# Side-chain choices in a minibinder for an IS110-like transposase domain

The starting design is a 69-residue minibinder with two helices, and it has no reliably predicted position on its target, the transposase IS110-like N-terminal domain-containing protein from Alphaproteobacteria.

Target sequence: MEHYIGIDVSMKKTAISIRQNGKRIWRGKCVSDPQLLAAVIRKRAPHVRRVVFETGPLSVWFYHALTAEGLPVICINARHAKAALDMAANKTDANDADGLAHLAEVGFYREVRVKGFDSC

Starting design: NPAIEELRSDLRFLARQFRSFLAFMRRRARRHPGDREFVRELVELQRAQVEEIARALREEIARLEREAQ

Computed backbone of the complex, before any changes:
Amino acid sequence: MEHYIGIDVSMKKTAISIRQNGKRIWRGKCVSDPQLLAAVIRKRAPHVRRVVFETGPLSVWFYHALTAEGLPVICINARHAKAALDMAANKTDANDADGLAHLAEVGFYREVRVKGFDSC
Amino acid sequence: NPAIEELRSDLRFLARQFRSFLAFMRRRARRHPGDREFVRELVELQRAQVEEIARALREEIARLEREAQ
């Protein structure tokens, strides 16, 4: 079964939440280094379908580095993420990574286009 | 002072992250010379964000150092 991942990137630490089959199967933190983050994701979620995070500091770095690692990463607007989470029934999130993983699993997000390279 | 040292550690970490980003983007520009202008644009965008954060951290360090005197 596929894994759905939310990451909450802050300056030094990144929170990670992994969902499978409608359940959170793992939650953790790692240093905000996209190479280490990719290694954690591969170890904990070998069948990753989607990785979602919000726009913010270092988002250009994280988007491009995770994409280069072959991960299916989506960047979403922080305001849209908040609105979507607020509309989820009976949702009170103590961890933004958990909320983002839920949005990834149910497909309830609007992707923000990060400046990317042209595919030529 | 533990608070000041933590902020200095944050600055070092931020610098290390930006250097990793630069190395990553430099490799991209070498492999795909047609992307050099776009790489420069992304580097400058990320540099501006990093410099804003670093300035805020240095201002906080300076404030705490004045309080300790």
């Amino acid at each position: 079964m596929e894994h759905y991942i939310g990451i909450d990137v802050s300056m030094k630490k990144t929170a990670i939440s992994i969902r499978q089959n409608g359940k959170r199967i793992w939650r953790g933190k790692c240093v905000s280094d996209p190479q280490l983050l990719a290694a954690v994701i591969r170890k904990r979620a070998p069948h990753v379908r989607r990785v979602v995070f919000e726009t913010g500091p270092l988002s250009v770095w994280f988007y491009h580095a995770l994409t280069a690692e072959g991960l299916p990463v989506i960047c979403i607007n922080a305001r849209h993420a908040k609105a979507a989470l607020d509309m989820a029934a009976n949702k009170t999130d103590a961890n933004d990574a958990d909320g983002l993983a839920h949005l990834a699993e149910v497909g309830f997000y609007r992707e923000v286009r990060v400046k990317g390279f042209d595919s030529c | 002072n533990p608070a000041i040292e933590e902020l200095r550690s944050d600055l070092r970490f931020l610098a290390r992250q930006f250097r990793s980003f630069l190395a990553f983007m430099r490799r991209r520009a070498r492999r795909h010379p047609g992307d050099r202008e776009f790489v420069r644009e992304l580097v400058e965008l990320q540099r501006a964000q990093v410099e804003e954060i670093a300035r805020a951290l240095r201002e906080e360090i300076a404030r705490l150092e004045r309080e300790a005197q």

All structures and mutation effects here come from computed predictions of the interface, with nothing measured. Each candidate is built from and compared with the parent sequence, meaning the best design so far. Mutations are always in the binder.

1. What does Ser20Arg/Phe38Leu do to the starting design? Predicted affinity increases greatly, and this candidate becomes the parent sequence. The binder now takes a defined position. On helix 1, Arg20 forms a salt bridge with target Asp33, hydrogen-bonds to Gln35 and lies against Trp61. On helix 2, Leu38 meets the target's loop residues Lys115 and Phe117. Charge pairing and a better-fitting hydrophobic side chain are both plausible reasons, but their effects cannot be separated.

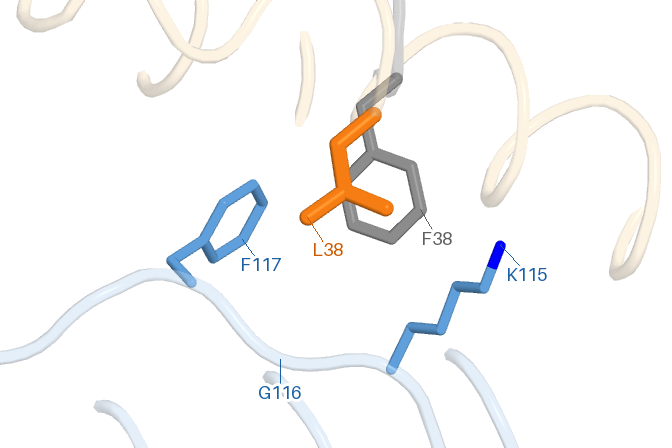
Phe38Leu beside target Lys115, Gly116 and Phe117, with the old side chain gray, the new one orange and target residues blue. The close-ups each come from a single predicted structure, whose polar contacts are dashed; the text follows the consensus of the predictions, so the two can differ.

2. How does Asp10Tyr/Arg20His fare? It scores about level with the parent sequence, which stays. His20 keeps target Trp61 but gives up Asp33 and Gln35, while Tyr10 keeps target Met11. Target Lys12 loses its links to binder positions 6, 9, 10 and 13. New contacts may compensate: binder Ser9 reaches target Met11, and binder Phe13 reaches target Ser10 and Leu58.

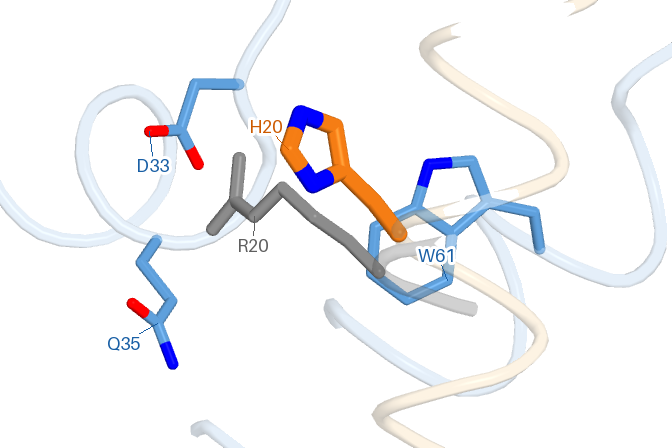
Arg20His with target Asp33, Gln35 and Trp61.

3. What follows from Gln17Lys/Glu41Lys? The pair is predicted to weaken binding sharply, leaving no dependable placement. In the parent sequence, Gln17 touches target Leu58 and hydrogen-bonds to Trp61, and Glu41 pairs with target Lys115. The lysines may put a charge in a partly hydrophobic site and turn an attraction into a repulsion.

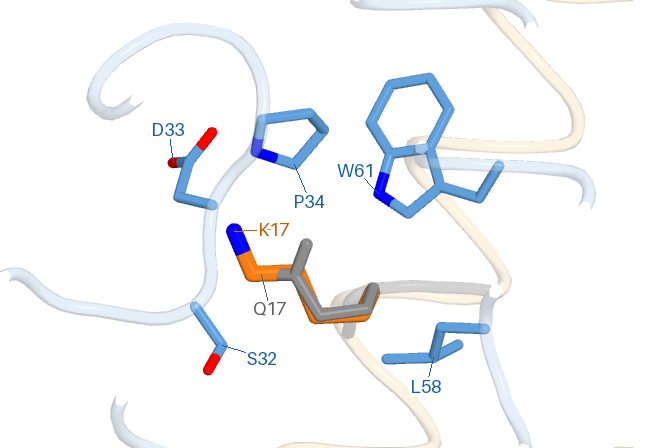
Gln17Lys, overlaid on the parent's pose, near target Asp33, Leu58 and Trp61.

4. Where does Ser9Ile/Leu14Trp rank? It scores far below the parent sequence, and its position becomes uncertain. Isoleucine cannot make Ser9's side-chain hydrogen bond to target Lys12. Tryptophan may also be too bulky for the place Leu14 occupies against target Met11 and Leu58.

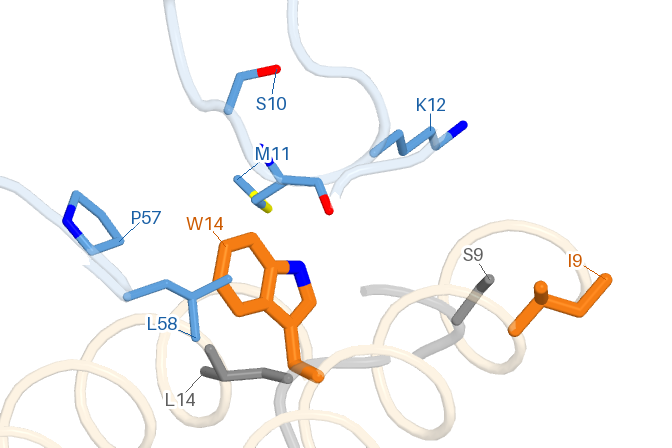
Ser9Ile/Leu14Trp with target Met11, Lys12 and Leu58.

5. What is the effect of Glu6Tyr/Phe21Asp? This candidate underperforms badly in silico, with no clear binding arrangement. Phe21 rests on target Val60 and Trp61 in the parent sequence, and a carboxylate would probably be costly to bury there. The mutation of Glu6 also removes a salt bridge to target Lys12, so either change could contribute.

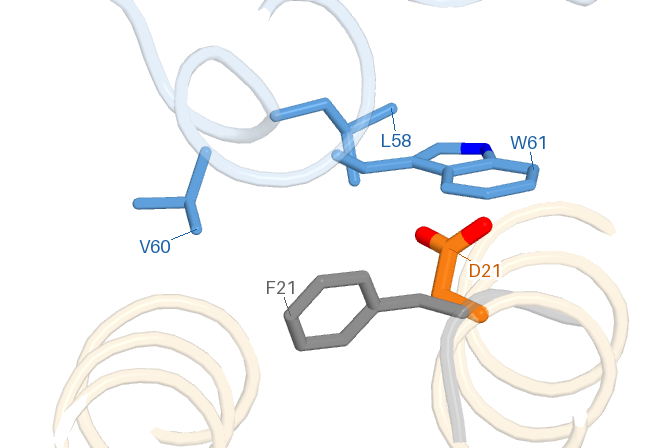
Phe21Asp, overlaid on the parent's pose, near target Leu58, Val60 and Trp61.

6. How does Leu14Ile/Asp35Glu compare? Predicted affinity is essentially unchanged, and the parent sequence stays. Ile14 touches target Met11 and Leu58 as leucine does, and Glu35 keeps aspartate's contact with target Phe117. Both mutations preserve side-chain character, which may explain the tolerance. Added contacts, from binder Leu42 to target Lys115 and binder Ile53 to target Met11, bring no evident gain.

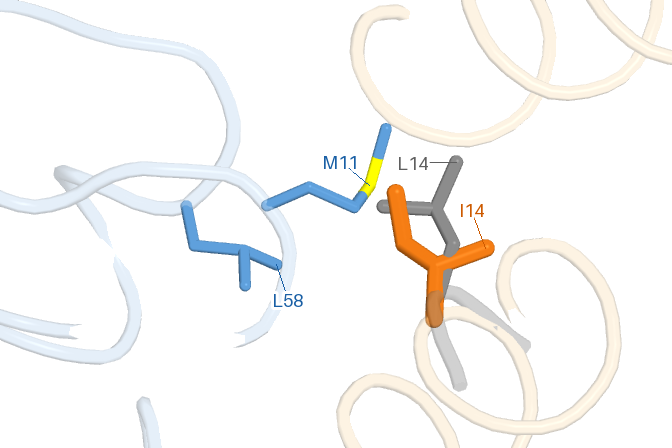
Leu14Ile with target Met11 and Leu58.

7. What happens with Gln49Phe/Ile53Tyr? It outperforms the parent sequence in silico and takes its place. Both old side chains touch only target Pro57. The new rings keep that contact, while Phe49 extends to target Val60 and Tyr53 to target Met11. Binder Gln17 also settles against target Asp33. Aromatic rings sit well against proline, and wider coverage of this hydrophobic patch probably explains the pair's advantage.

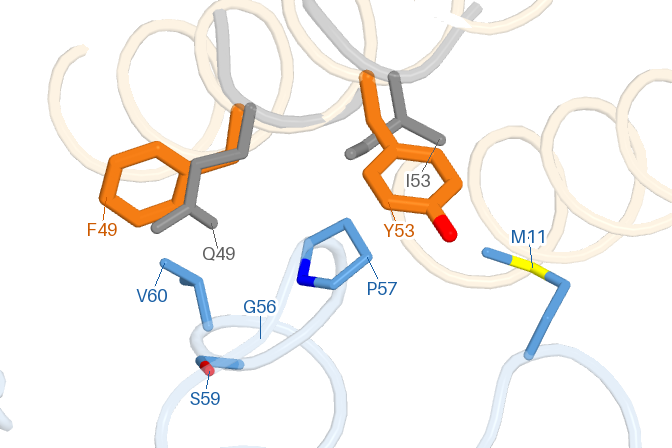
Gln49Phe/Ile53Tyr with target Met11, Pro57 and Val60.

8. What does Phe24Ile/Met25Asn do? It is expected to hurt binding severely, and the binder cannot be placed with confidence. In the parent sequence, Phe24 spans Trp61, His64, Ala65 and Ala68 on a target helix, while Met25 bridges target His64 and Phe117. A smaller branched residue and a short polar one probably leave this surface poorly covered.

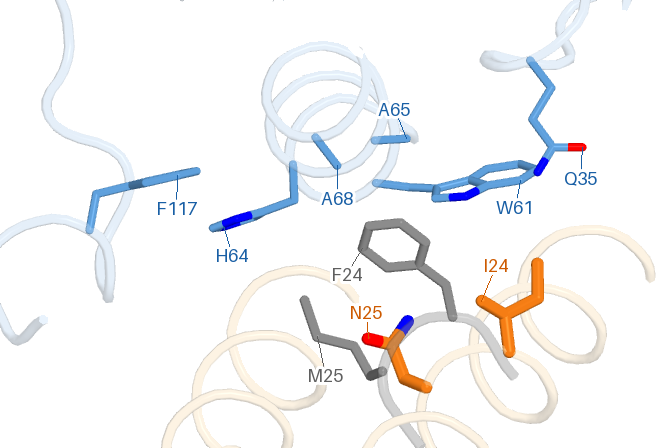
Phe24Ile/Met25Asn with target Trp61, His64, Ala65, Ala68 and Phe117.

9. How does Phe13Met/Arg28Tyr perform? Predicted affinity decreases steeply, and no reliable arrangement emerges. The parent's Phe13 covers target Met11, Lys12, Val31 and Ser32. Its Arg28 lies along target Phe117 and hydrogen-bonds to Ser119, including the backbone. Methionine lacks the broad ring and tyrosine lacks arginine's array of hydrogen-bond donors, so both sites may suffer.

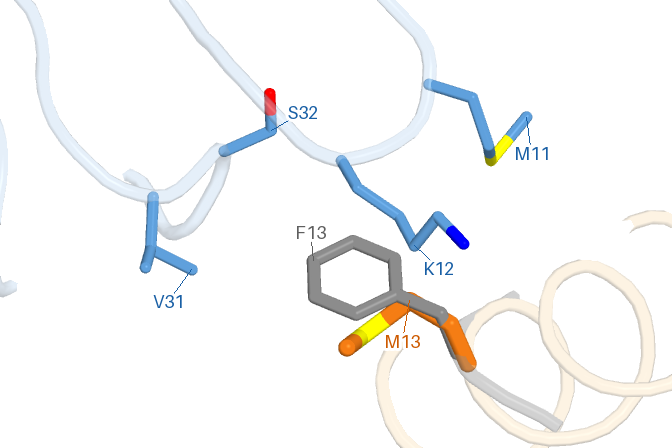
Phe13Met, overlaid on the parent's pose, near target Met11, Lys12, Val31 and Ser32.

10. Where does Phe24Leu/Arg28Ile stand? It scores below the parent sequence. Leu24 retains target Trp61, His64 and Ala65 but falls short of Ala68. Ile28 still meets target Phe117 but loses the hydrogen bonds to Ser119. Binder Phe13 also slips off target Val31, and binder Gln17 no longer rests against target Asp33. Hydrophobic character alone seems insufficient at this pair of positions.

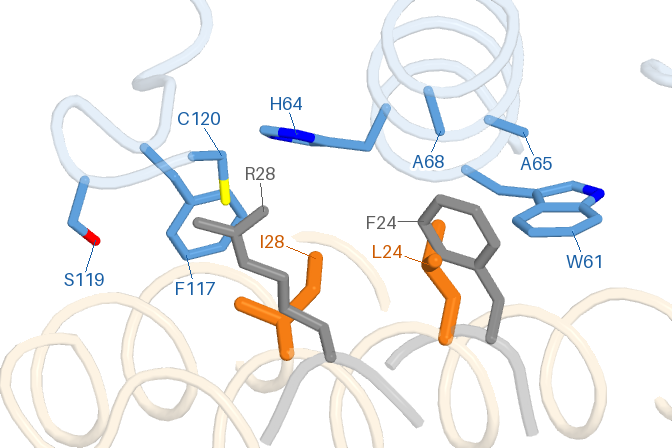
Phe24Leu/Arg28Ile with target Trp61, His64, Ala68, Phe117 and Ser119.

11. What comes of Glu6Leu/Tyr53Gln? The mutations are predicted to weaken binding greatly, leaving the binder's position unresolved. Leucine cannot replace Glu6's salt bridge to target Lys12, and glutamine removes the ring covering target Met11 and Pro57. That fits a preference for hydrophobic bulk at binder position 53, without isolating it.

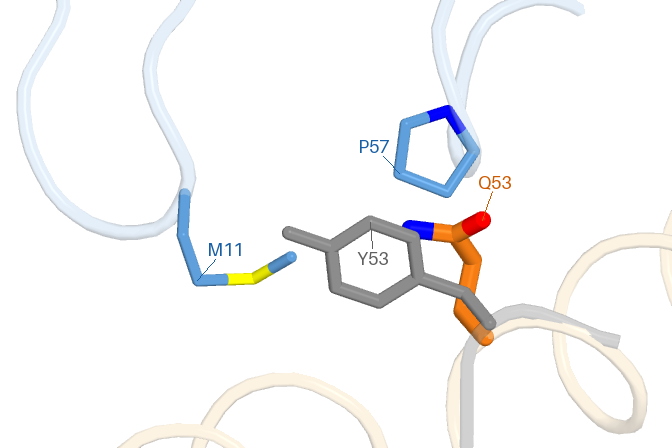
Tyr53Gln, overlaid on the parent's pose, near target Met11 and Pro57.

12. How does Phe13Asn/Val39Trp fare? It underperforms in silico. Asn13 keeps target Met11 and Lys12 but loses Val31 and Ser32. Trp39, despite its size, has no consistent partner, whereas valine touches target Phe117. Binder Asp10 also parts from target Met11 and Lys12, and binder Leu14 from target Leu58. New hydrogen bonds from binder Gln17 to the backbone of target Met11 and Ser32 apparently fail to compensate.

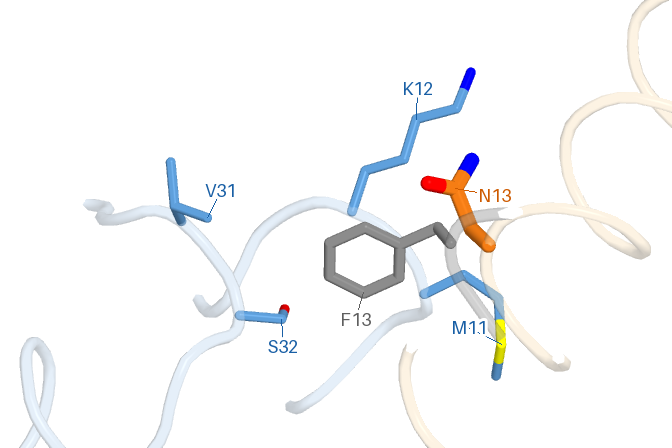
Phe13Asn with target Met11, Lys12, Val31 and Ser32.

13. What is the result of Arg28Val/Tyr53Phe? Predicted affinity decreases. Phe53 preserves tyrosine's contacts with target Met11 and Pro57, while Val28 keeps target Phe117 but loses Ser119. Arginine's missing hydrogen bonds are the likelier cause, although a role for the tyrosine hydroxyl cannot be excluded.

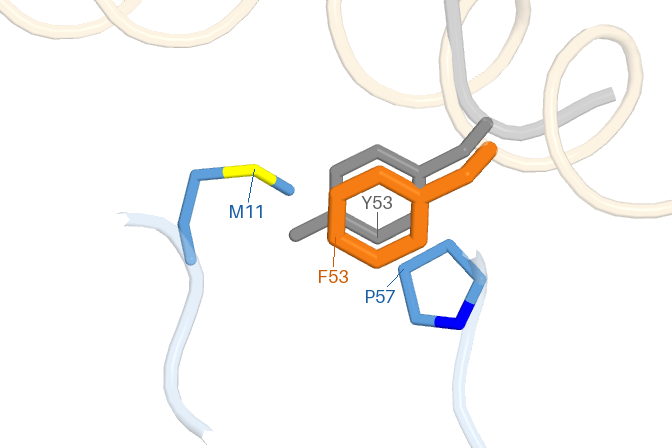
Tyr53Phe with target Met11 and Pro57.

14. How does Glu6Ile/Val50Glu compare? It scores far below the parent sequence and finds no convincing placement. Isoleucine removes the charge that pairs with target Lys12. Val50 only grazes target Pro57 and Leu58, so lost contact explains little there, but glutamate may be unfavorable so close to these nonpolar residues.

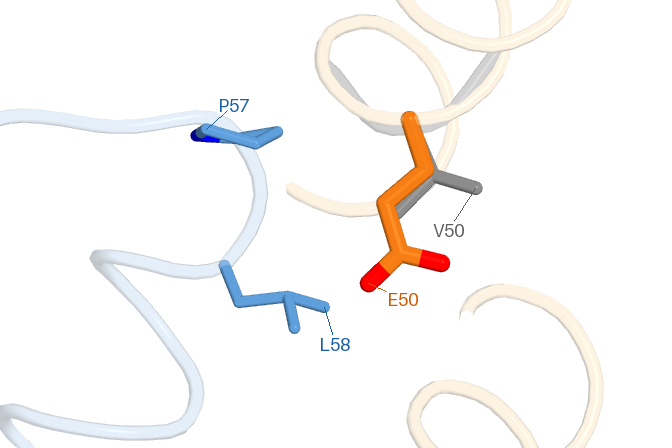
Val50Glu, overlaid on the parent's pose, near target Pro57 and Leu58.

15. What does Arg20Ile/Leu38Ser do? The pair is expected to hurt binding greatly, and the modelled complex becomes unreliable. The parent's Arg20 pairs with target Asp33 and leans on Trp61, while its Leu38 sits against target Lys115 and Phe117. Candidate 2 gives up the Asp33 salt bridge at no clear cost, which casts suspicion on the small, polar Ser38, though Ile20 may also fit poorly.

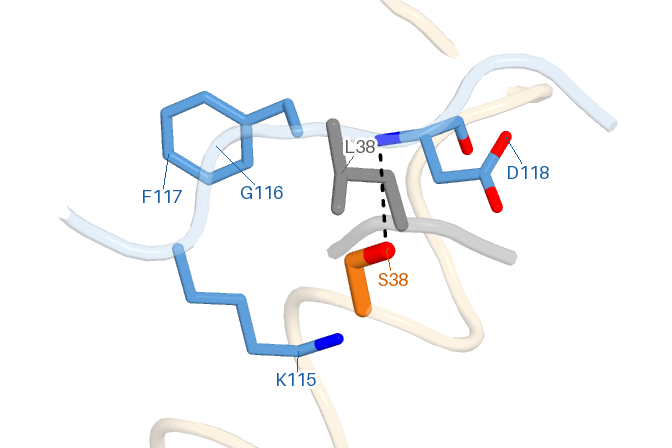
Leu38Ser with target Lys115, Gly116, Phe117 and Asp118.

16. What follows from Gln46Ile/Phe49Met? This candidate underperforms by a wide margin in silico, with no settled position. In the parent sequence, Gln46 hydrogen-bonds to the backbone of target Pro57, Val60 and Trp61 while nestling against Leu58 and Val60. Isoleucine could leave those backbone groups without partners, and methionine may cover target Pro57 and Val60 less well than Phe49.

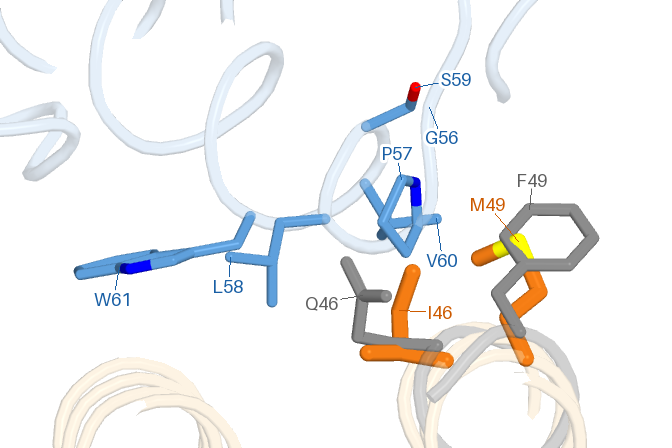
Gln46Ile/Phe49Met, overlaid on the parent's pose, near target Pro57, Leu58, Val60 and Trp61.

17. Where does Glu6Pro/Arg28Lys rank? It scores below the parent sequence. Lys28 keeps the positive charge and the contact with target Phe117 but loses the hydrogen bonds to Ser119, suggesting that arginine's shape matters. Pro6 loses the salt bridge to target Lys12 and may disturb helix 1. Along that helix, Asp10, Phe13 and Gln17 shed contacts with target Lys12, Val31 and Asp33, respectively.

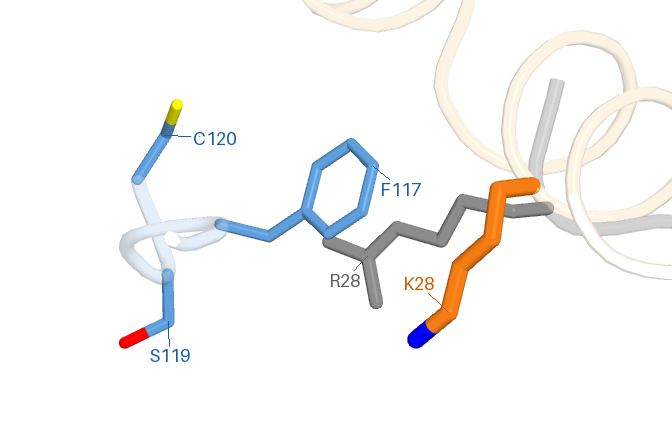
Arg28Lys with target Phe117, Ser119 and Cys120.

18. What happens with Ser9Gln/Val39Phe? It is predicted to weaken binding. Gln9 keeps the hydrogen bond to target Lys12, but Phe39 loses valine's contact with target Phe117. Binder Met25 also leaves that ring, and binder Phe13 and Gln17 fit less closely against target Val31 and Asp33, respectively. As in candidate 12, an aromatic side chain may be too large for binder position 39.

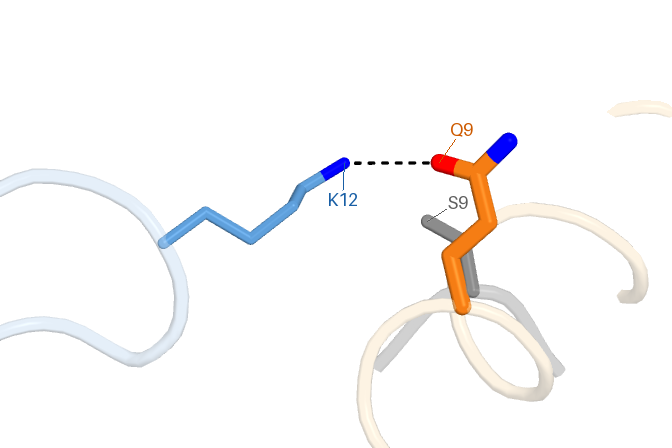
Ser9Gln with target Lys12.

The best design overall is candidate 7, which carries Ser20Arg/Phe38Leu/Gln49Phe/Ile53Tyr. It scores far above the starting design and has a confidently predicted interface.

Final sequence: NPAIEELRSDLRFLARQFRRFLAFMRRRARRHPGDRELVRELVELQRAFVEEYARALREEIARLEREAQ

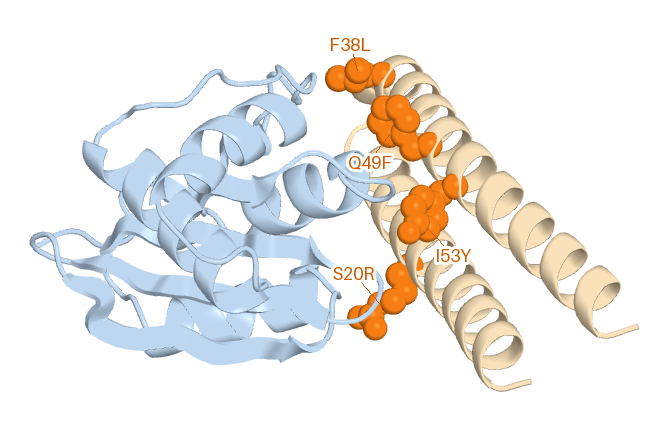
The whole final complex, with the target pale blue, the binder pale orange and side chains that differ from the start as orange spheres.

What does this target want from a binder? Because mutations come in pairs, preferences at single positions remain inferences. The predictions favor broad hydrophobic coverage from both helices. On helix 1, this means rings at Phe13, Phe21 and Phe24, covering the target from Met11 to the Trp61 helix, with leucine or isoleucine at position 14. On helix 2, it means Phe49 and Tyr53 around target Pro57. Target Phe117 appears best served by moderately sized nonpolar side chains, namely binder Met25, Leu38, Val39 and Leu42.

Among the binder's polar residues, the predictions favor Arg28 for target Ser119, Gln46 for the target backbone around Val60, Gln17 for target Trp61 and Glu41 for target Lys115. Arg20 suits target Asp33, and Glu6 and Asp10 suit target Lys12, although one candidate loses these salt bridges and holds level.

The predictions disfavor candidates that put charges at binder positions 17, 21 or 50, a positive charge at 41, or large rings at 14 or 39. They also argue against removing the rings at 13, 21, 24, 49 and 53, or trading away the hydrogen bonds of Arg28 and Gln46.